The target was a YugN-like family protein from Thermobacillus, possibly a single domain of it, and the binder was a 121-residue nanobody.

Target sequence: MIIEQSGLNGMTSDLAHLDESAEKLGFVRWQWEYNRATYDLKLEDRSNGDEYFLRISTRAVEGKLESPDAILSIESVYIGKATFPHGLDYESPIPEPILNTAKQRLNELKTLLS

Starting nanobody: QVQLQESGGGLVQPGGSLRLSCAASGRIGSNYRMSWFRQAPGKEREFVAVASRLTGRTFYADSVQGRFTVSRDDAKNTVYLQMNSLKPEDTAVYYCAILPVNSEGILKRYWGQGTQVTVSS

Modelled complex:
Amino acid sequence: MIIEQSGLNGMTSDLAHLDESAEKLGFVRWQWEYNRATYDLKLEDRSNGDEYFLRISTRAVEGKLESPDAILSIESVYIGKATFPHGLDYESPIPEPILNTAKQRLNELKTLLS
Amino acid sequence: QVQLQESGGGLVQPGGSLRLSCAASGRIGSNYRMSWFRQAPGKEREFVAVASRLTGRTFYADSVQGRFTVSRDDAKNTVYLQMNSLKPEDTAVYYCAILPVNSEGILKRYWGQGTQVTVSS
């Protein structure tokens, strides 16, 4: 599920500030290329143990991801149900409590980056 | 417009100390970030230090870690760089930089005029 109305798409931040802001909200950064990273938040449905990941995709538009002065741009925000062994299911419905928590964290992040 | 005023550069002997300051004014917003860079003759401008306004954590280039200390006075929109145990290789023009809050655009880094630091016997 893509969250197109997050208010985050196109926002920019230096790496140090984005890392600290995201960490404060429970996100973990993953870097798989020299200029791309995601910030992932694991959300658990305690009623059945299902796990969801809220994922924020970013790209360095200035500098390198090894440097705290790099500038990152947020490209997309999406949420998926975790699947065995290491996938995301974008087609399954997202429980309303999970989606509400995700939206709250995105709003908090937007405030920290504004 | 954003304006940056650097001060505190000069000539110092190896092992000496200097304290740089940079004051920001103009349309900088409440969530701006200020940082230090330097450019030695014949080299590219490089990152030196930044202090987080969110957490107070500090970040340094490896070449200055343990010798330089960055700090802030948010009431004056001012950042400082305390430079200790100076070496000839620290000789450079030191630049203050700011990332002002821009509500919806791509952030651009704005630069001060620079202050010369020369470490020589």

Numbering runs sequentially along each chain, rather than following an antibody scheme. The site on the target covered a strand from Gly10 to Asp14, the following helix (including Ala16, His17, Glu20, Glu23 and Lys24), a patch around Glu62, Pro68, Asp69 and Ile71, and the chain's end at Leu112 to Ser114. The nanobody's CDR1 lay near that end and His17, CDR2 faced the helix, and CDR3 ran beside the strand.

Every structure here, and every gain, loss or tie in binding, is a computed estimate rather than a measurement. Each mutant was built on the best design so far and compared with it.

## Mutant 1: positions 106 and 107

Ile106→Pro with Leu107→Met, both in CDR3, greatly reduced predicted binding. Ile106 had only grazed the target's Thr12, but Leu107 had hydrogen-bonded to Thr12 through its backbone and rested against Thr12 and Ser13. The mutant could not be placed reliably. Proline may have distorted this stretch of backbone, though neither mutation was tested alone.

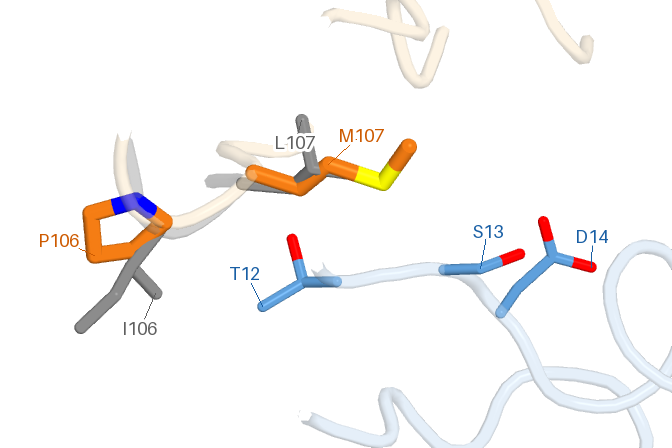
Leu107→Met and Ile106→Pro beside the target's Thr12, Ser13 and Asp14, with old side chains gray, new ones orange and target residues blue. The close-ups each come from a single predicted structure, whose polar contacts are dashed; the description keeps to bonds found in a majority of the models.

## Mutant 2: positions 59 and 99

Combining Phe59→His in CDR2 with Leu99→Val in CDR3 left predicted binding sharply reduced. Phe59 had covered the target's Ala16, Glu20 and Pro68, while Leu99 had reached Asp14 and Ile71. No trustworthy complex emerged. A more polar ring and a shorter aliphatic side chain could each have weakened that packing.

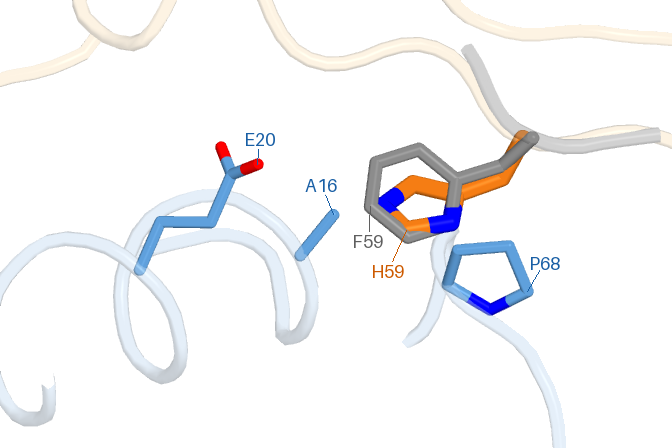
Phe59→His, laid onto the earlier design's pose, with the target's Ala16, Glu20 and Pro68.

## Mutant 3: positions 55 and 100

With Thr55→Ser in CDR2 and Pro100→Val in CDR3, predicted binding was greatly improved. Ser55 kept threonine's hydrogen bond to the target's Glu20 without the accompanying packing, and the nanobody's Leu54 lost touch with the target's Ser21. Position 100 had no lasting target contact before or after.

These contacts did not explain the gain. Replacing proline might have let CDR3 settle differently, but the credit could not be divided. Both mutations were carried forward.

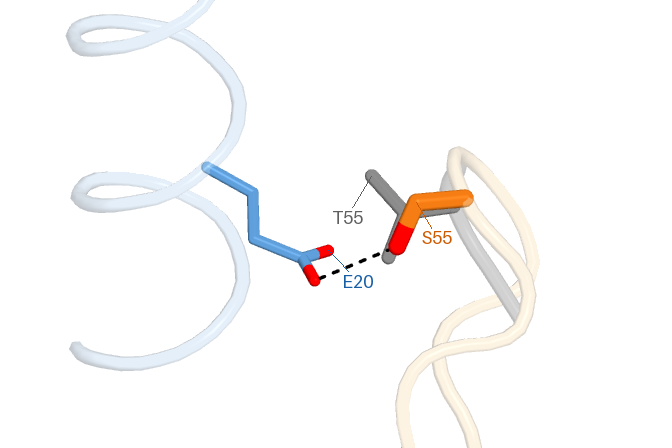
Thr55→Ser next to the target's Glu20.

## Mutant 4: positions 33 and 105

Predicted binding was heavily reduced by Arg33→Asn in CDR1 plus Gly105→Asn in CDR3. Arg33 had formed a salt bridge with the target's Asp14 and lain against His17, and Gly105 had shared a backbone-to-backbone hydrogen bond with Thr12. The mutant's placement was uncertain. Short, neutral asparagine cannot replace that salt bridge, and a side chain at 105 may have added strain.

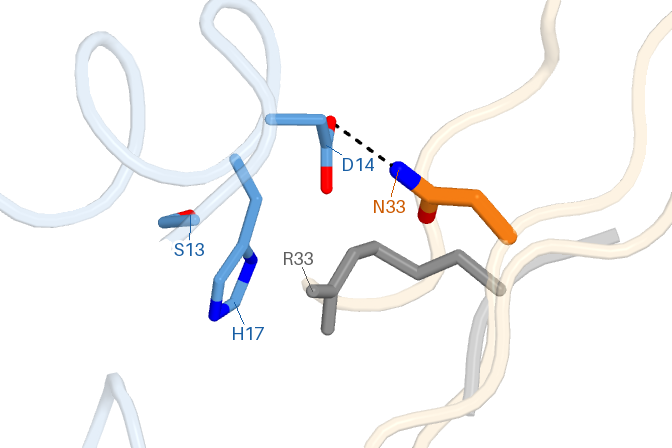
Arg33→Asn with the target's Ser13, Asp14 and His17.

## Mutant 5: positions 59 and 99

The pair Phe59→Glu and Leu99→Phe reduced predicted binding by a wide margin. Glu59 still touched the target's Pro68 but no longer Ala16, while Phe99 met Asp14 as leucine had. The nanobody's Arg57 lost a salt bridge to the target's Glu20, and its Arg109 gained one to Asp69. An acid probably suited this partly hydrophobic spot near Glu20 poorly, although the bulkier Phe99 may also have mattered.

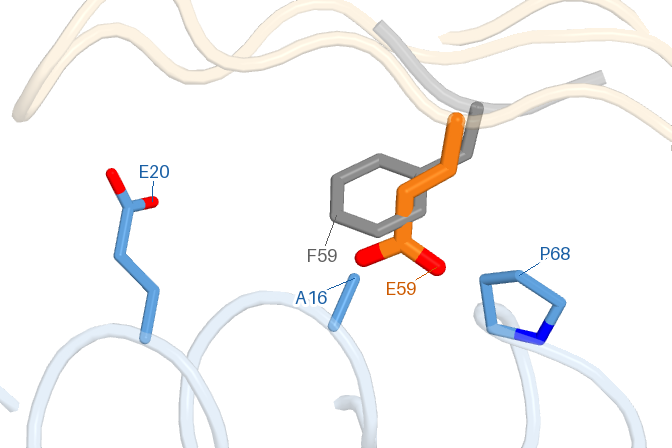
Phe59→Glu among the target's Ala16, Glu20 and Pro68.

## Mutant 6: positions 31 and 106

Asn31→Ile in CDR1, together with Ile106→Leu, gave strongly reduced predicted binding. Asn31 had hydrogen-bonded to the backbone of the target's Leu112 and Ser114, whereas Ile106 had merely brushed Gly10 and Thr12. No dependable pose was found. Isoleucine's side chain cannot form hydrogen bonds, making position 31 the likelier, though unproven, cause.

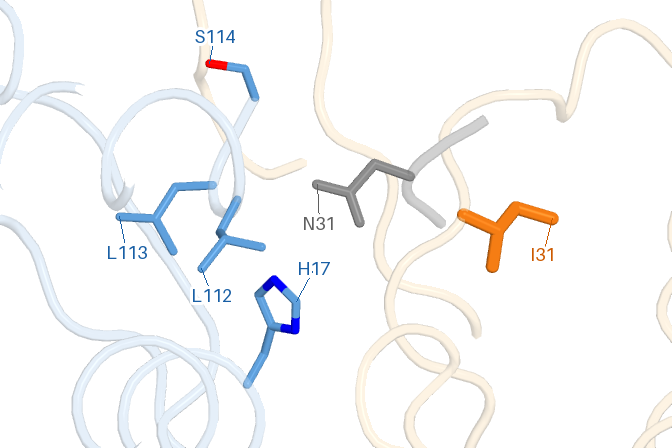
Asn31→Ile, laid onto the earlier design's pose, with the target's His17, Leu112, Leu113 and Ser114.

## Mutant 7: positions 54 and 109

When Leu54→Tyr in CDR2 was paired with Arg109→Phe in CDR3, predicted binding was severely reduced. Leu54 had sat against the target's His17 and Glu20. Arg109 had made a salt bridge to Glu62 and a hydrogen bond to the Asp69 backbone, neither of which a phenyl ring can supply. The new contacts could not be established.

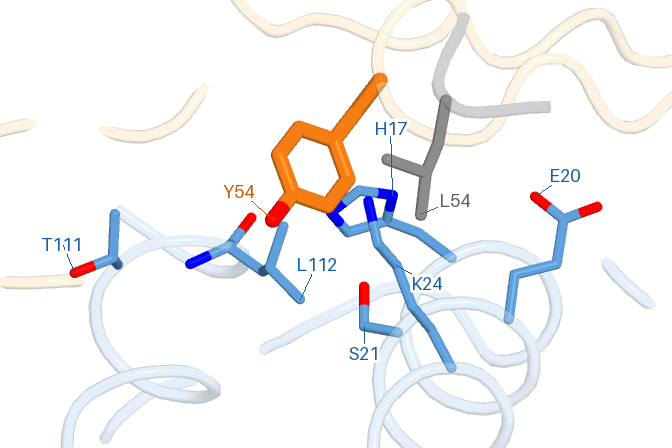
Leu54→Tyr, laid onto the earlier design's pose, near the target's His17, Glu20, Ser21, Lys24, Thr111 and Leu112.

## Mutant 8: positions 105 and 106

Gly105→Arg and Ile106→Arg brought a large reduction in predicted binding. The backbone hydrogen bond from position 105 to the target's Thr12 disappeared, and Arg105 ended up near the target's Lys110, where like charges would be expected to repel. Arg106 only skimmed Thr12, and the nanobody's Val101 came away from the target's Ser114.

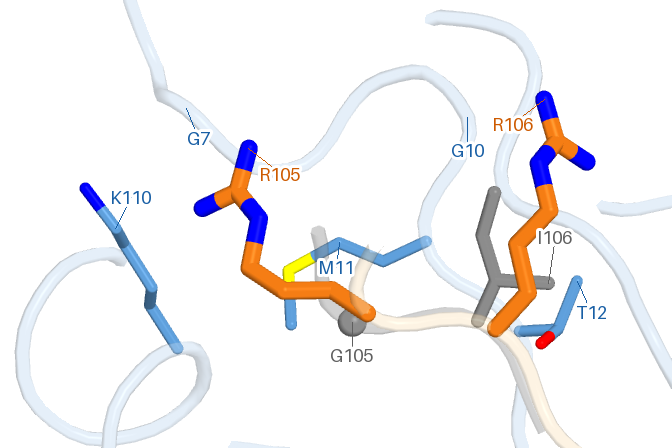
Gly105→Arg and Ile106→Arg with the target's Gly7, Gly10, Met11, Thr12 and Lys110.

## Mutant 9: positions 33 and 99

Predicted binding was again much reduced, this time by Arg33→Ala with Leu99→Arg. Both original residues had contacted the target's Asp14, Arg33 through a salt bridge and Leu99 through packing. The mutant had no convincing pose, suggesting that an arginine at 99 could not simply stand in for the one at 33.

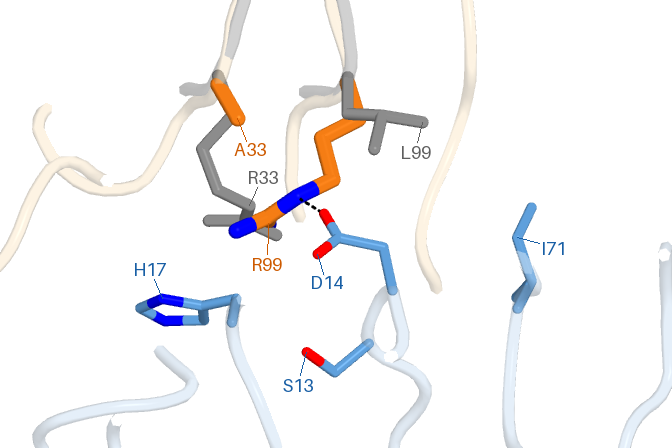
Leu99→Arg and Arg33→Ala with the target's Ser13, Asp14, His17 and Ile71.

## Mutant 10: position 54

On its own, Leu54→Tyr reduced predicted binding drastically. Leucine had fitted against the target's His17 and Glu20, but with tyrosine the complex could not be modelled with confidence. The ring was perhaps too large for this spot on the helix. Tyr54 could therefore have accounted for mutant 7, leaving the effect of Arg109→Phe unresolved.

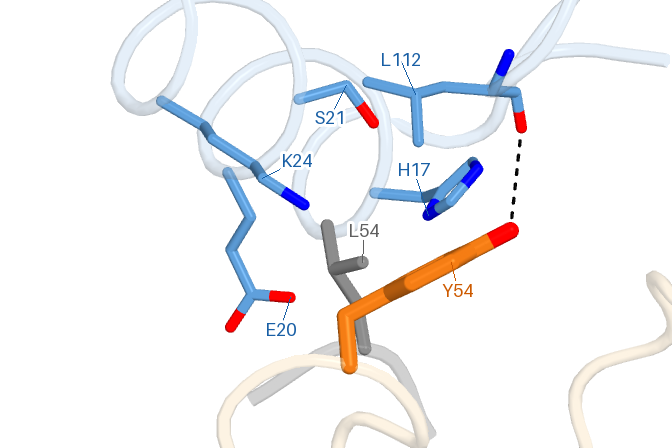
Leu54→Tyr near the target's His17, Glu20, Ser21, Lys24 and Leu112.

## Mutant 11: positions 106 and 107

Ile106→His with Leu107→Ser improved predicted binding. Where isoleucine had made only glancing contact, His106 hydrogen-bonded to the backbone of the target's Gly10. Ser107 kept the backbone bond to Thr12 and added hydrogen bonding to that residue's backbone and side chain, but gave up leucine's contact with Ser13 and Ile71.

Elsewhere, the nanobody's Asn31 gained a bond to the target's Leu113 backbone, and its Val101 left Ser114. Polar partners plausibly suited the exposed strand. Both mutations joined the best design so far.

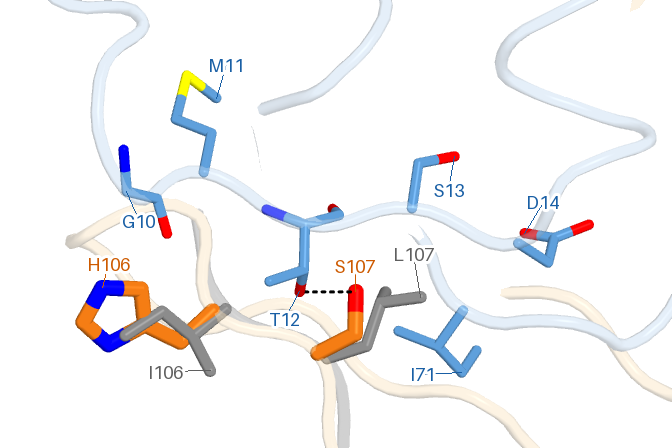
Leu107→Ser and Ile106→His along the target's Gly10 to Asp14, with Ile71.

## Mutant 12: positions 104 and 105

Glu104→Pro and Gly105→Pro in CDR3 reduced predicted binding substantially. Glu104 had lightly touched the target's Met11, and Gly105 had been bonded to the Thr12 backbone. Neither proline held a persistent target contact. Proline has no backbone NH and restricts chain shape, so the pair probably disturbed the loop's fit to the strand.

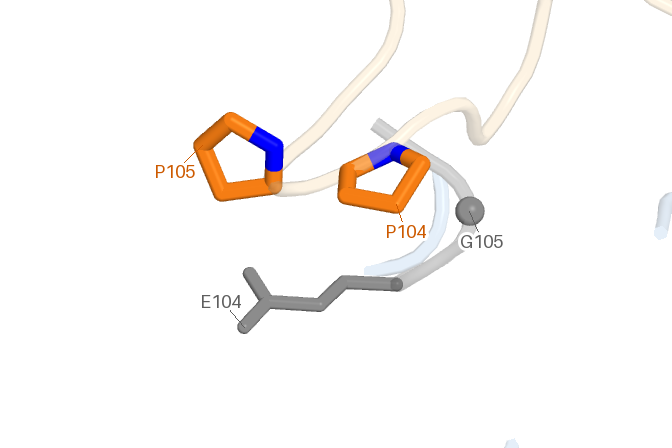
Gly105→Pro and Glu104→Pro, with the old binder laid onto the new pose and no target residue close enough to draw.

## Mutant 13: position 105

The single mutation Gly105→Leu caused a steep reduction in predicted binding. Yet Leu105 kept the backbone bond to the target's Thr12 and added packing against Met11 and Ser114, so the contacts did not explain the loss. The loop may need a backbone shape that glycine adopts more easily than other residues.

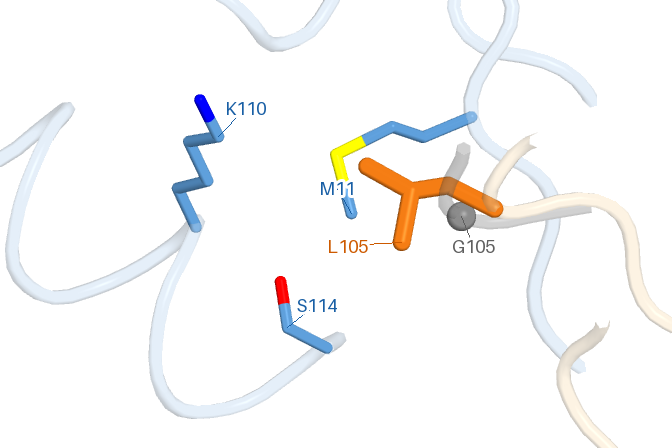
Gly105→Leu with the target's Met11, Lys110 and Ser114.

## Mutant 14: position 31

Predicted binding was reduced by Asn31→His. Asparagine had hydrogen-bonded to the backbone of the target's Leu112, Leu113 and Ser114, whereas histidine kept only the bond and packing at Ser114. The compact amide apparently fitted the end of this helix better than a ring did.

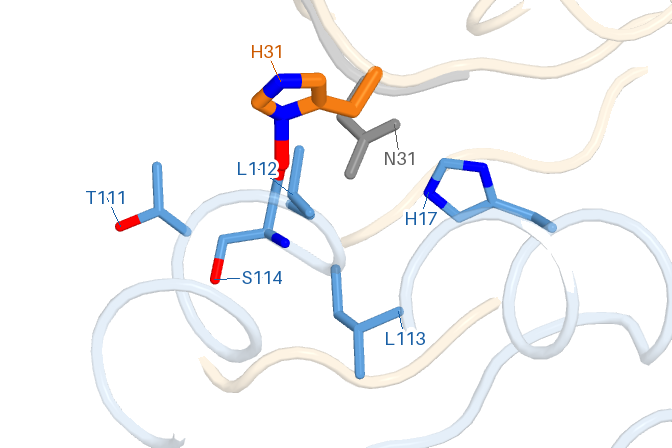
Asn31→His with the target's His17 and Thr111 to Ser114.

## Mutant 15: position 107

Ser107→Val improved predicted binding. Valine lost serine's extra hydrogen bonds but retained the backbone bond to the target's Thr12 and restored packing against Ser13 and Ile71. The nanobody's Val101 returned to the target's Ser114, while its Asn31 lost the Leu113 bond and its Arg33 stopped packing against Asp14.

Valine favors strand conformations, and its nonpolar contacts seemingly outweighed the lost bonds. That hinted, without proof, that His106 had driven the gain in mutant 11. Val107 was kept.

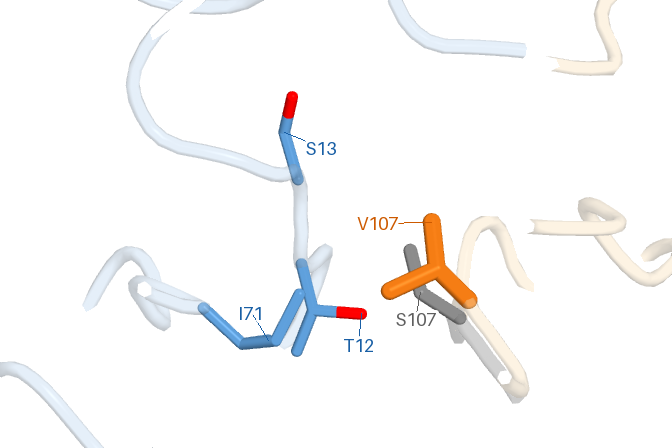
Ser107→Val against the target's Thr12, Ser13 and Ile71.

## Mutant 16: positions 52 and 109

Ser52→Arg in CDR2, combined with Arg109→His, left predicted binding greatly reduced. Ser52 had hydrogen-bonded to the target's Glu20, and Arg109 had engaged Glu62 and the Asp69 backbone. No reliable arrangement resulted. Arginine may have been too bulky at 52 despite its complementary charge, and histidine is shorter than arginine and mostly neutral.

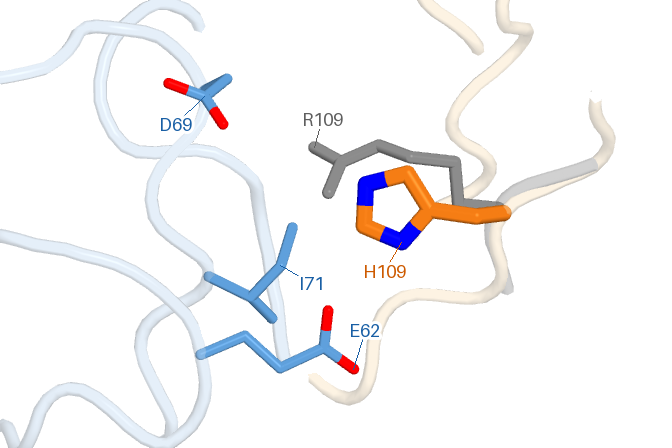
Arg109→His, laid onto the earlier design's pose, with the target's Glu62, Asp69 and Ile71.

## Mutant 17: position 31

Asn31→Asp led to reduced predicted binding. Asp31 touched the target's Ser114 but lost the hydrogen bonds to the Leu112 and Ser114 backbone, although the nanobody's Arg33 regained packing against the target's Asp14. Aspartate matches asparagine in size but cannot donate to backbone carbonyls, which probably explained the difference.

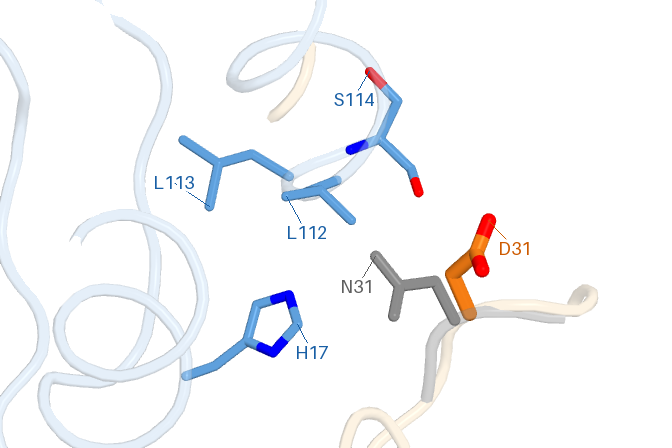
Asn31→Asp with the target's His17, Leu112, Leu113 and Ser114.

## Mutant 18: positions 54 and 105

With Leu54→Pro and Gly105→Ser, predicted binding was reduced by a large amount. Leu54 had rested on the target's Glu20 and Lys24, while proline made no stable contact. Ser105 kept the Thr12 backbone bond and touched Met11, and the nanobody's Arg109 gained a salt bridge to the target's Asp69. Lost helix packing, the loss of glycine's flexibility, or both could have been responsible.

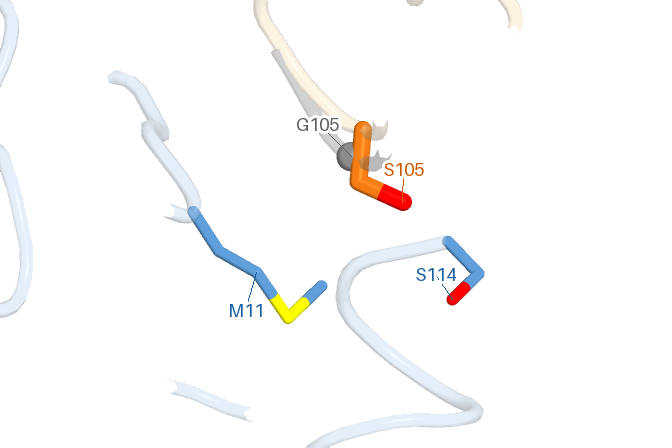
Gly105→Ser beside the target's Met11 and Ser114.

## Mutant 19: position 104

After Glu104→Asp, predicted binding was essentially unchanged. Glutamate had made only marginal contact with the target's Met11, and aspartate made none consistently. Shortening a peripheral side chain while keeping its charge seemed to matter little, and Glu104 stayed.

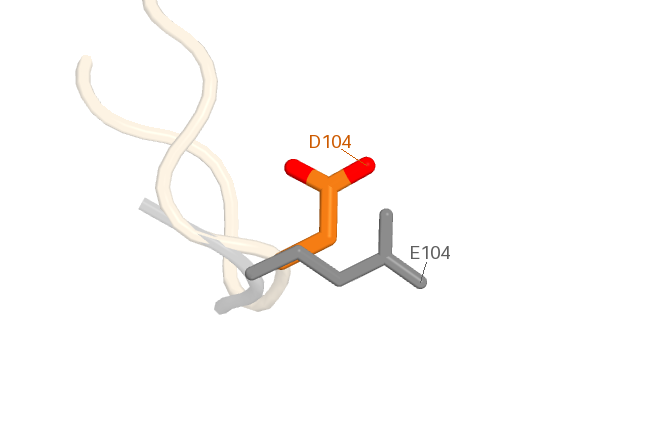
Glu104→Asp, with no target residue close enough to draw.

## What the predictions favored

The best design overall was mutant 15, carrying Thr55→Ser, Pro100→Val, Ile106→His and Leu107→Val. Its predicted binding was greatly improved over the start, and its interface was modelled confidently.

Final nanobody: QVQLQESGGGLVQPGGSLRLSCAASGRIGSNYRMSWFRQAPGKEREFVAVASRLSGRTFYADSVQGRFTVSRDDAKNTVYLQMNSLKPEDTAVYYCAILVVNSEGHVKRYWGQGTQVTVSS

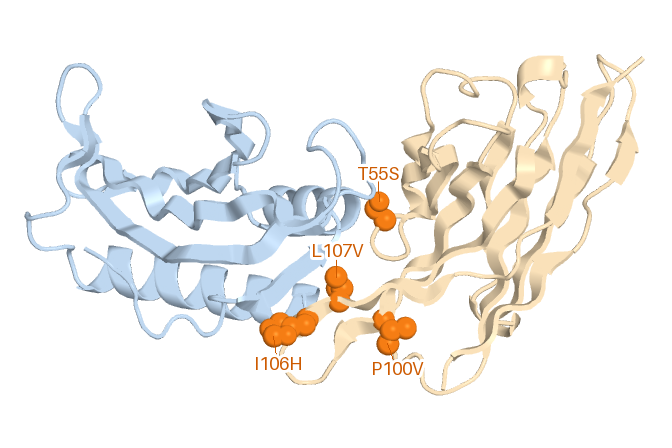
The whole final complex, with the target pale blue, the binder pale orange and side chains that differ from the start as orange spheres.

Along the target's strand, the predictions favored glycine at nanobody position 105, a hydrogen-bonding histidine at 106 and a compact hydrophobic residue at 107, with backbone bonds holding Thr12. At the target's chain end, they favored asparagine's neutral amide at 31 over histidine or aspartate.

The target's acids were met by the nanobody's Arg33 (Asp14), Arg57 (Glu23), Arg109 (Glu62) and the small hydroxyls of Ser52 and Ser55 (Glu20). Nonpolar contact came from the nanobody's Leu54, Phe59, Leu99 and Val101, with framework Phe37 and Phe47 over the target's Pro68–Asp69 loop. Val100 belonged to the largest predicted gain without steadily touching the target. Apart from Leu54, these positions were changed only in pairs or not at all, so their individual importance remained uncertain.

The clearest things to avoid were tyrosine at 54, leucine at 105 and loss of the amide at 31. Paired mutants also argued against any other replacement of Gly105, new prolines in CDR3, positive charge near the target's Lys110, and removing the arginines that faced its acids.